Target, a histidine phosphatase family protein from Gammaproteobacteria: MKHLLIVRHAKSAWSDASLRDFDRPLNKRGEHDAPEMGARLKSRSLVPQQMIASPARRALRTAQLLAAQFDYPVADIEIVDGLYEAGTGDWLALIGALPEALECVLAVGHNPTITELANLLCPAARIDNVPTCGVLHLGYGSTPWCAVAGTRPLEWDFDYPKR
Binder, the 91-residue starting minibinder: MEKLSFEERVEEAIKELEKILEELEKRKGRIPKSDLKEGKIFIERLKRAIEDPSLAGPARFAYESIQVPSDRLDELLEEILEELEKRKKKQ

Structure prediction before any mutation:
Amino acid sequence: MKHLLIVRHAKSAWSDASLRDFDRPLNKRGEHDAPEMGARLKSRSLVPQQMIASPARRALRTAQLLAAQFDYPVADIEIVDGLYEAGTGDWLALIGALPEALECVLAVGHNPTITELANLLCPAARIDNVPTCGVLHLGYGSTPWCAVAGTRPLEWDFDYPKR
Amino acid sequence: MEKLSFEERVEEAIKELEKILEELEKRKGRIPKSDLKEGKIFIERLKRAIEDPSLAGPARFAYESIQVPSDRLDELLEEILEELEKRKKKQ
Repeated sequence: MKHLLIVRHAKSAWSDASLRDFDRPLNKRGEHDAPEMGARLKSRSLVPQQMIASPARRALRTAQLLAAQFDYPVADIEIVDGLYEAGTGDWLALIGALPEALECVLAVGHNPTITELANLLCPAARIDNVPTCGVLHLGYGSTPWCAVAGTRPLEWDFDYPKR
Repeated sequence: MEKLSFEERVEEAIKELEKILEELEKRKGRIPKSDLKEGKIFIERLKRAIEDPSLAGPARFAYESIQVPSDRLDELLEEILEELEKRKKKQ
């Protein structure tokens, strides 16, 4: 039983003209939404054994807020530099390399790639766009991680703030 | 100081968003092109939902996708969308 949680970072701010995109923070809504989405995942017993995030401030902060809901140590969040400007190929390589002992993994990234990945892995969901702090849950039976890219999930759920 | 009408609040929000997106587009590298596209899609859907509240759902969904420059504008847009959803129910 394997669970993959694909997350787009929470809502961010454009407030400081001198900031690089990498350094843009979450806005107040984003700071509020991420804990709520983490609580929803916890209530469904979807608590990751490993959390992964893009190094961008908004993505890492989203992961940290989710981790607090899971009582997951922030220091254990794996930061993957390649996720900041990743394509779907980079995501599939990451997923395919996950250790087989892991049964639940959460990864935080960016659009447009998160939306593209969601439709590649789960076309049945027919997702137009993944909103900020949107979560696609994909459930696979005994499928090894290296085969996830070629396998339809046995179950899926798509959730987002204000749903 | 006086509360603006719904229509006046909508006009101000759209003008503010359009101005911000135009400024960000001129300063390449400030935000991803996909974030700009999402903002433009939201503005278009909001304008259509003002004319036809049955389209409030698509506007709400687009709003959930965008980045917003300030908490004040975020709160204003939420109020606008809530009013459109009320108008949809009356139809």

Histidine phosphatases remove phosphate groups using a histidine in their active site. The binder sits on a surface that mixes basic residues with a few nonpolar ones. Every structure and every change in binding described here is a computer model's prediction; none of it has been observed in an experiment.

Begin with the starting design's contacts. Binder L21, L24, I31 and P69 pack on the target's W14, and P32 packs on its D21. On helix 2, D35 forms salt bridges with the target's R8 and R24, while E38 pairs with R8 and hydrogen-bonds to N111 and N129. On helix 3, F61 packs on the target's N129, P131 and Y160, and E64 forms a salt bridge with R29. The loop that follows, residues 66 to 69, runs along the target's K11, S12 and W14. On helix 4, D71 holds the target's K28.

Each variant below is built on the running best, which at first is the starting design.

## Variant 1: E38T/E78F

Binder E38, on helix 2, forms a salt bridge with the target's R8 and hydrogen-bonds to N111 and N129. E78, on helix 4, only grazes K162. Could E38T/E78F boost the binder's hold on the target?

Result: No, it is predicted to reduce binding, and by a large margin. The running best is unchanged. The model finds no reliable bound arrangement, so there are no new contacts to read. Both changes remove a negative charge that faces a basic target residue, which is a likely reason, though the two cannot be separated.

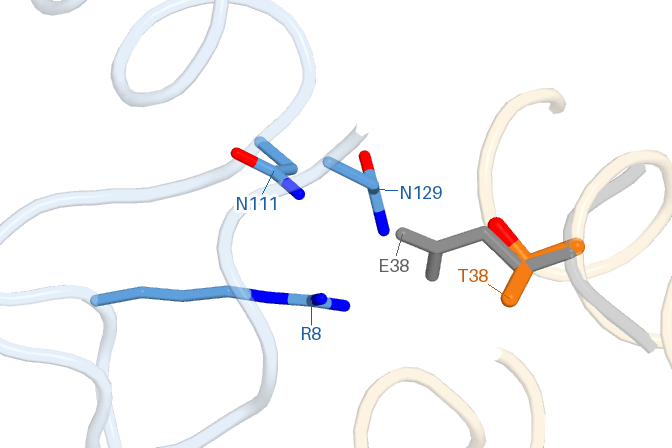
Close-up of E38T with the target's R8, N111 and N129, the variant laid onto the earlier design's pose; old side chain gray, new one orange, target residues blue. Here and below, any dashes link polar atoms that lie close in one sampled model; some don't hold up in repeat predictions, and the text doesn't count them.

## Variant 2: R45L/E64N/E78R

Binder R45, on helix 2, brushes the target's D128. E64, on helix 3, forms a salt bridge with R29, packs on P131 and K162, and bonds to T132 through its backbone. E78 grazes K162. If R45L/E64N/E78R were made, would binding to the target suffer?

Result: Yes, binding would be expected to suffer severely, and the running best stands. N64 keeps P131 and the backbone bonds to T132 but loses the salt bridge. L45 has no lasting contact, and R78 now sits near the target's R29. Less negative charge beside R29 probably hurts, but three changes share the blame.

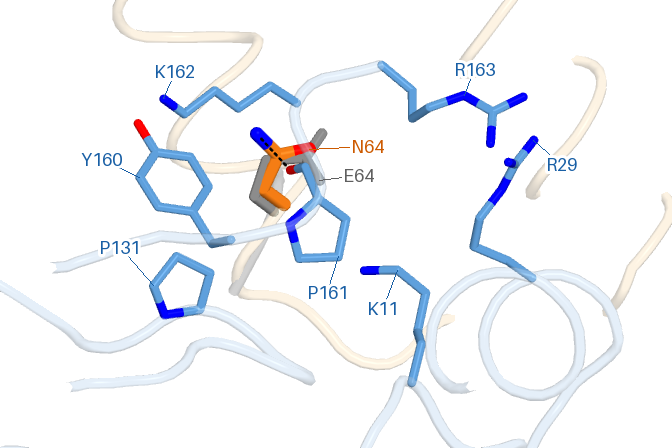
Close-up of E64N with the target's R29, P131 and K162 among the residues drawn.

## Variant 3: I31M/E64H/S65F

Binder I31, in a loop, packs on the target's W14. E64 makes the contacts just described. S65, next to it on helix 3, bonds to R8 through its backbone and to N129. Characterise the effect of I31M/E64H/S65F on binding to the target.

Result: Unfavourable: binding is predicted to suffer greatly. The running best stays. M31 loses its packing on W14, and H64 loses the salt bridge to R29. F65 packs on the target's N129, V130 and P131, but F61 loses all its packing. The bulky new ring may be crowding F61 out, although the other two changes could also contribute.

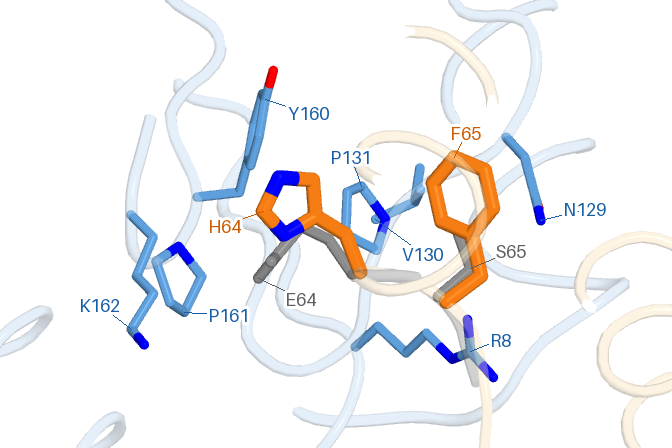
Close-up of E64H and S65F with the target's R8, N129, P131 and Y160 among the residues drawn.

## Variant 4: R45I/Y63F/I66V

Binder R45 brushes the target's D128. Y63, on helix 3, and I66, in the loop after it, each bond to K11 through the backbone. How would you characterise the impact of R45I/Y63F/I66V on the bound state?

Result: The bound state is predicted to be destabilised, plainly though not drastically. The running best is kept. F63 and V66 both retain their backbone bonds to K11, and I45 has no lasting contact. V68 loses a backbone bond to the target's S12. These contacts do not clearly explain the loss, and no single change can be blamed.

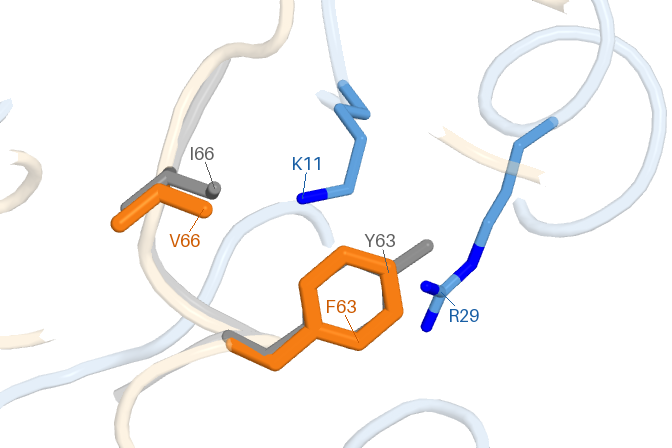
Close-up of Y63F and I66V with the target's K11 and R29.

## Variant 5: F61L/P69R

Binder F61, on helix 3, packs on the target's N129, P131 and Y160. P69, in the loop, packs on W14. Could F61L/P69R boost the binder's affinity for the target?

Result: No, it is predicted to reduce binding a great deal, so the running best holds. No trustworthy bound arrangement emerges. Leucine lacks the aromatic ring that phenylalanine sets against P131 and Y160, which may matter here, but the effect of P69R is not isolated.

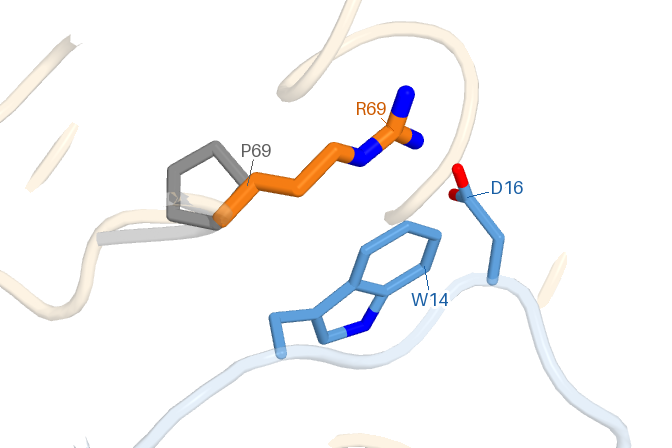
Close-up of P69R with the target's W14 and D16.

## Variant 6: F61Y/E78D

F61 is as before, packed on the target's N129, P131 and Y160, and E78 still only grazes K162. If F61Y/E78D were made, would binding to the target suffer?

Result: No, it would be expected to hold about steady. With no gain, the running best is retained. Y61 still packs on P131 and Y160, and its side chain now hydrogen-bonds to the backbone of the target's N129. D78 grazes K162 just as E78 did. Both changes are conservative: one keeps the aromatic ring, the other the negative charge.

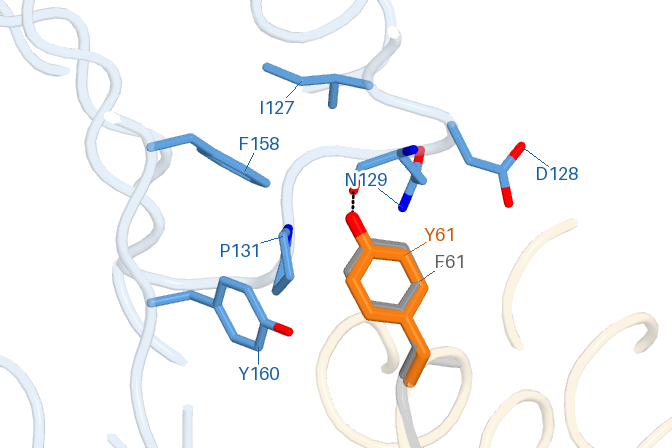
Close-up of F61Y with the target's N129, P131 and Y160 among the residues drawn.

## Variant 7: P32Y/S65D/Q67M

Binder P32 packs on the target's D21. S65 bonds to R8 through its backbone and to N129. Q67, in the loop, hydrogen-bonds to S12 and its backbone, and packs on S12 and W14. Characterise the effect of P32Y/S65D/Q67M on binding to the target.

Result: Unfavourable: binding is predicted to be plainly weaker, and the running best does not move. Y32 adds packing on W14, D65 keeps its bonds, and R30 picks up new contacts, including a salt bridge with the target's E116. M67, however, only packs on H9 and S12. Methionine cannot replace glutamine's polar bonds, a likely part of the cost. F61 also loses its packing on N129 and P131.

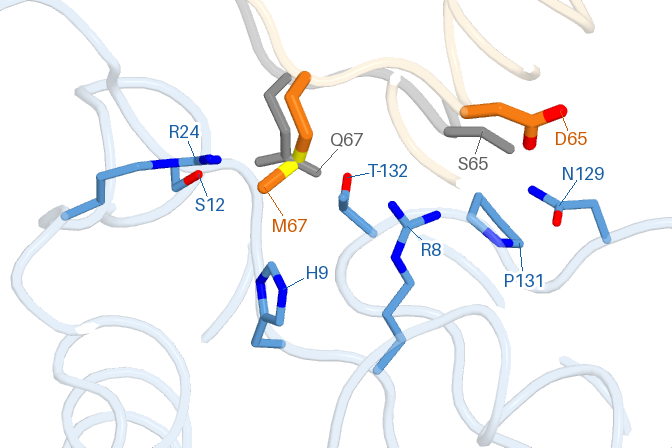
Close-up of Q67M and S65D with the target's R8, S12, N129 and P131 among the residues drawn.

## Variant 8: D71L/E75S

Binder D71, on helix 4, hydrogen-bonds to the backbone of the target's K28 and packs on it. E75, one turn along, lightly touches the same lysine. How would you characterise the impact of D71L/E75S on the bound state?

Result: The bound state is predicted to be strongly destabilised, and the running best remains. The model no longer settles on a dependable pose. Both changes take negative charge away from a lysine, which probably weakens the attraction there; which one matters more is unknown.

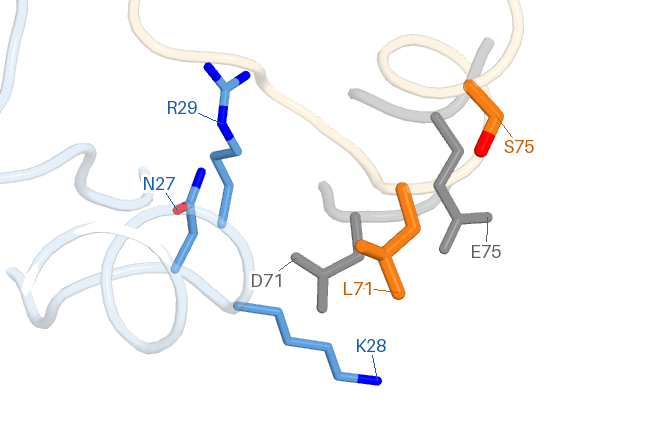
Close-up of D71L and E75S with the target's N27, K28 and R29.

## Variant 9: R30E/D74E

Binder R30, in a loop, lies lightly against several target residues, including D21 and R24. D74, on helix 4, is loosely placed near K11, N27 and R29. Could R30E/D74E boost the binder's grip on the target?

Result: No, it is predicted to reduce binding, by a plain amount. The running best carries on as it was. E74 gains a hydrogen bond to N27 and a salt bridge with R29, yet the pair still loses overall. E30 keeps only a faint touch on D21, and putting one acid near another is a possible reason.

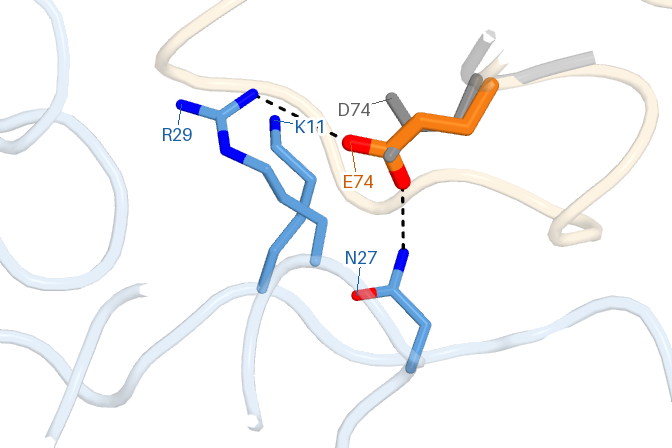
Close-up of D74E with the target's K11, N27 and R29.

## Variant 10: D35S/F61T/Q67D

Binder D35, on helix 2, forms salt bridges with the target's R8 and R24. F61 packs on N129, P131 and Y160. Q67 hydrogen-bonds to S12 and packs on S12 and W14. If D35S/F61T/Q67D were made, would binding to the target suffer?

Result: Yes, binding would be expected to suffer heavily. The running best is untouched. D67 keeps its bonds to S12 and gains a salt bridge with R24, but S35 and T61 have no lasting contact at all. Losing both a charged and an aromatic contact likely outweighs that gain, though the shares are unknown.

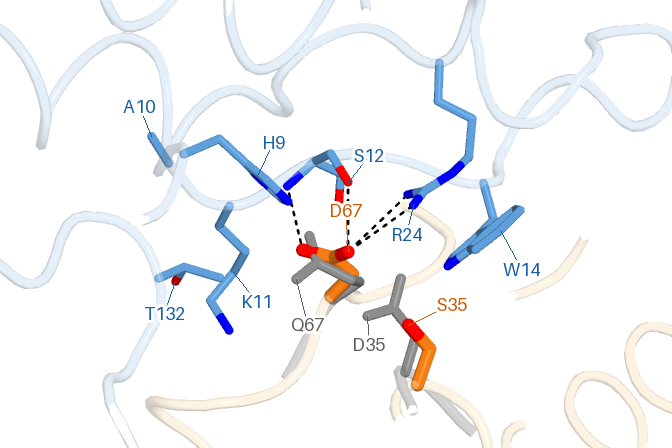
Close-up of Q67D and D35S with the target's S12, W14 and R24 among the residues drawn.

## Variant 11: E38M/I66A

Binder E38 forms its salt bridge with the target's R8 and hydrogen-bonds to N111 and N129. I66 bonds to K11 through its backbone. Characterise the effect of E38M/I66A on binding to the target.

Result: Unfavourable: a large loss of binding is predicted, and the running best survives. A66 keeps the backbone bond to K11, while M38 merely skims N129. Methionine has no charge to offer R8, which is the likelier source of the loss, but the pair was not split.

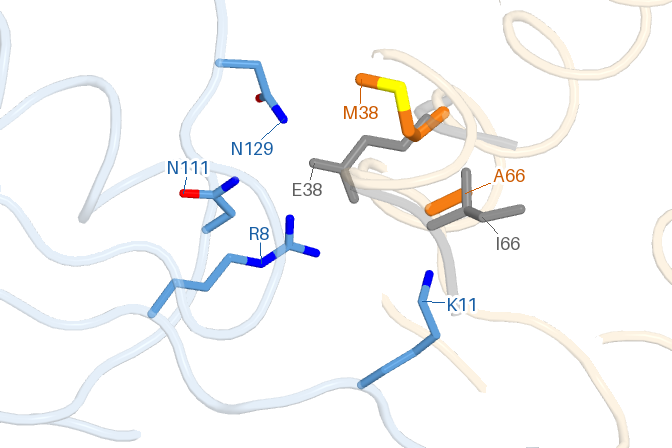
Close-up of E38M and I66A with the target's R8, K11, N111 and N129.

## Variant 12: Y63F/S65V

Binder Y63 bonds to the target's K11 through its backbone. S65 bonds to R8 through its backbone and to N129. How would you characterise the impact of Y63F/S65V on the bound state?

Result: The bound state is predicted to be stabilised, a plain improvement. Y63F and S65V are both carried forward in a new running best. F63 keeps its bond to K11 and packs on R29. V65 keeps the backbone bond to R8 and exchanges the N129 hydrogen bond for packing on N129 and P131. A modest nonpolar side chain plausibly suits the proline, though the gain belongs to the pair. It comes even though D35 loses its salt bridge with R8.

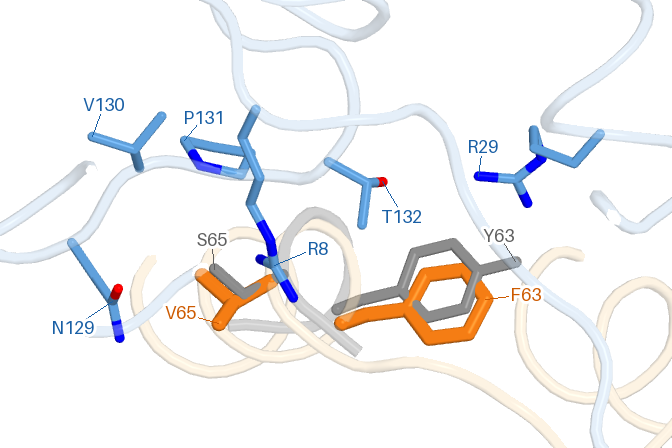
Close-up of S65V and Y63F with the target's R8, R29, N129 and P131 among the residues drawn.

## Variant 13: Q67N/V68A/S70D

In the running best, binder Q67 hydrogen-bonds to the backbone of the target's S12 and packs on S12 and W14. V68 makes only light contacts around K11 to W14 and N27. S70 has no lasting contact. Could Q67N/V68A/S70D boost binding to the target?

Result: Yes, it is predicted to boost binding, again plainly. All three changes join the running best. N67 keeps the packing and the bond to the backbone of S12, and gains a further hydrogen bond to that serine. A68 forms backbone bonds with S12 and W14, and D70 just reaches S15. Asparagine keeps the polar amide group of glutamine, which plausibly suits S12, but the three changes are not separated.

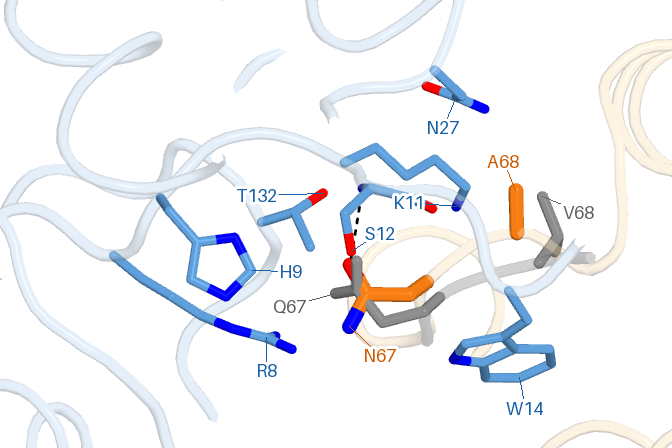
Close-up of Q67N and V68A with the target's S12, W14 and N27 among the residues drawn.

## Variant 14: L24A/I66A

Binder L24, on helix 1, packs on the target's W14. I66 bonds to K11 through its backbone. If L24A/I66A were made, would binding to the target suffer?

Result: Yes, binding would be expected to suffer severely, so the running best stays put. No credible bound arrangement is found. Alanine is much smaller than leucine and leaves less nonpolar surface for W14, a probable factor.

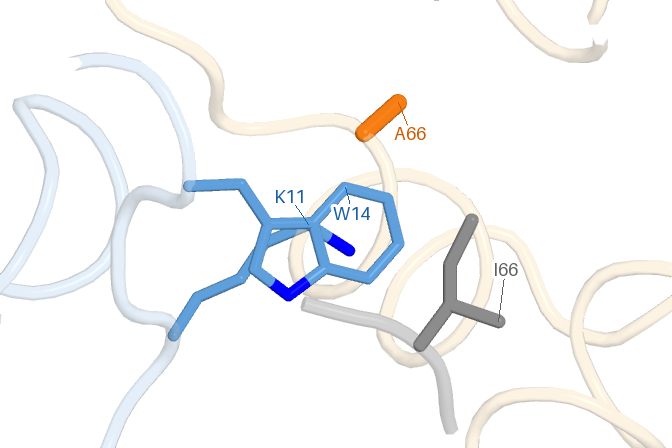
Close-up of I66A with the target's K11 and W14, the variant laid onto the earlier design's pose.

## Variant 15: R9K/E64L

Binder R9, on helix 1, has no lasting contact with the target. E64 forms its salt bridge with R29, packs on P131 and K162, and bonds to T132 through its backbone. Characterise the effect of R9K/E64L on binding to the target.

Result: Unfavourable: binding is predicted to drop sharply, and the running best is kept. The model loses confidence in the pose altogether. R9K preserves charge at a position without contacts, whereas E64L removes the negative partner of R29, so E64L is the likelier cause.

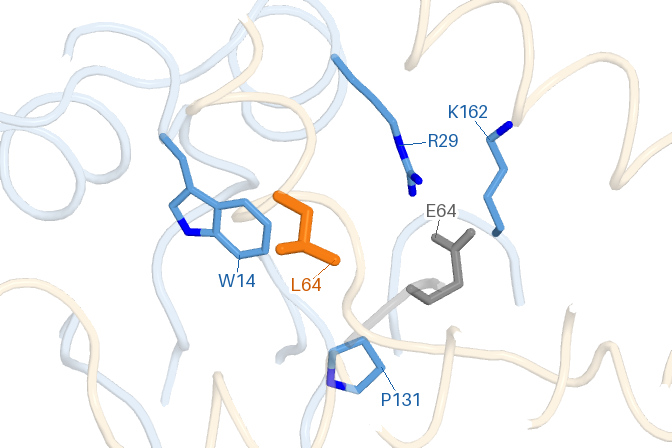
Close-up of E64L with the target's W14, R29, P131 and K162, the variant laid onto the earlier design's pose.

## Variant 16: R60S/F61I

Binder R60, on helix 3, sits close to the target's K162, like charge facing like. F61 packs on N129, P131 and Y160. How would you characterise the impact of R60S/F61I on the bound state?

Result: The bound state is predicted to be strongly destabilised. The running best holds its place. Once more no firm pose results. R60S should ease a repulsion, so the loss of the aromatic ring at 61 is the likelier problem, though this pair alone does not prove it.

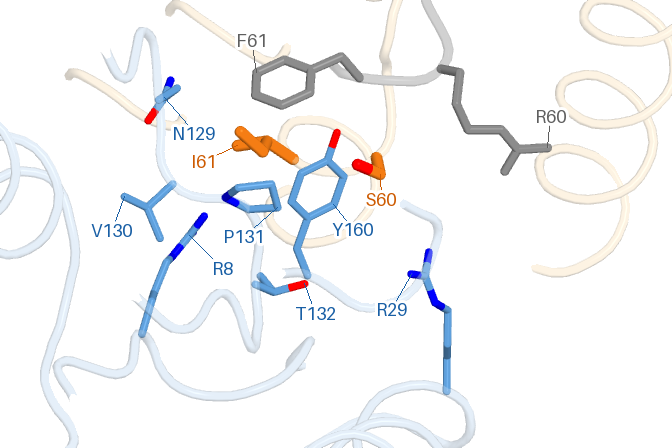
Close-up of F61I and R60S with the target's R8, N129, P131 and Y160 among the residues drawn, the variant laid onto the earlier design's pose.

## Variant 17: F61Y/I66A

F61 packs on the target's N129, P131 and Y160, and I66 bonds to K11 through its backbone. Could F61Y/I66A boost the binder's hold on the target?

Result: No, binding is predicted to stay about level, and the running best is not replaced. Y61 keeps all of F61's packing and adds a hydrogen bond to the backbone of N129. A66 keeps the bond to K11. D35 loses its contacts with W14, without a clear net cost. Since I66A is tolerated here, L24A becomes the likelier culprit in L24A/I66A.

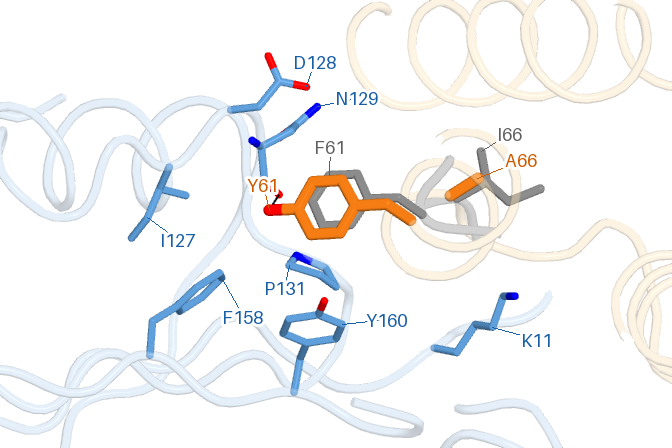
Close-up of F61Y and I66A with the target's K11, N129, P131 and Y160 among the residues drawn.

## The overall best

The overall best is the starting design with Y63F, S65V, Q67N, V68A and S70D. It is predicted to bind far better than the start.

Sequence of the overall best: MEKLSFEERVEEAIKELEKILEELEKRKGRIPKSDLKEGKIFIERLKRAIEDPSLAGPARFAFEVINAPDDRLDELLEEILEELEKRKKKQ

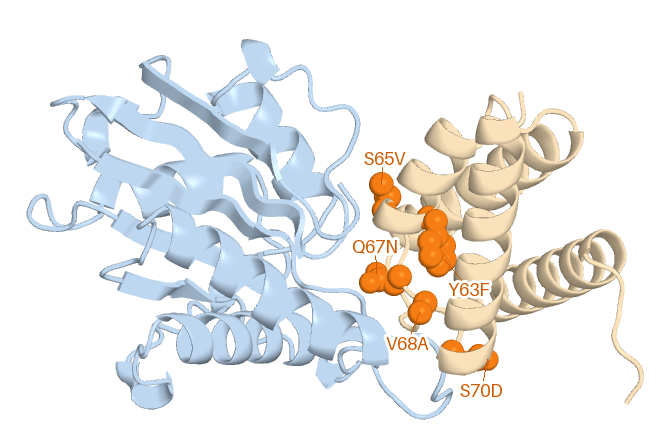
The whole final complex, target pale blue and binder pale orange, with the side chains that differ from the start as orange spheres.

## What this target wants from a binder

The predictions favor an aromatic residue at binder position 61, against the target's N129, P131 and Y160. Tyrosine holds level with phenylalanine in both variants that carry it, while leucine, isoleucine and threonine all appear in variants that lose badly.

They favor acids facing the target's basic residues: E64 by R29, E38 by R8 and N129, D35 by R24, and D71 by K28. Every replacement tried at these positions comes with a large predicted loss, though always alongside other changes.

They favor nonpolar side chains around W14, supplied by L21, L24, I31 and P69. L21 was never varied, and changes at the other three come only in losing combinations.

At position 65, valine appears in a gain, and phenylalanine and aspartate in losses. At 67, a side chain that can bond to S12 looks useful: asparagine appears in a gain and methionine in a loss. Aspartate also keeps those bonds but sits in a losing trio, so the bonds alone are not enough. Position 66 seems forgiving, because its link to K11 runs through the backbone.

What to avoid, on these predictions, is stripping acids from the basic patches, shrinking the nonpolar contacts with W14, or giving up the ring at 61.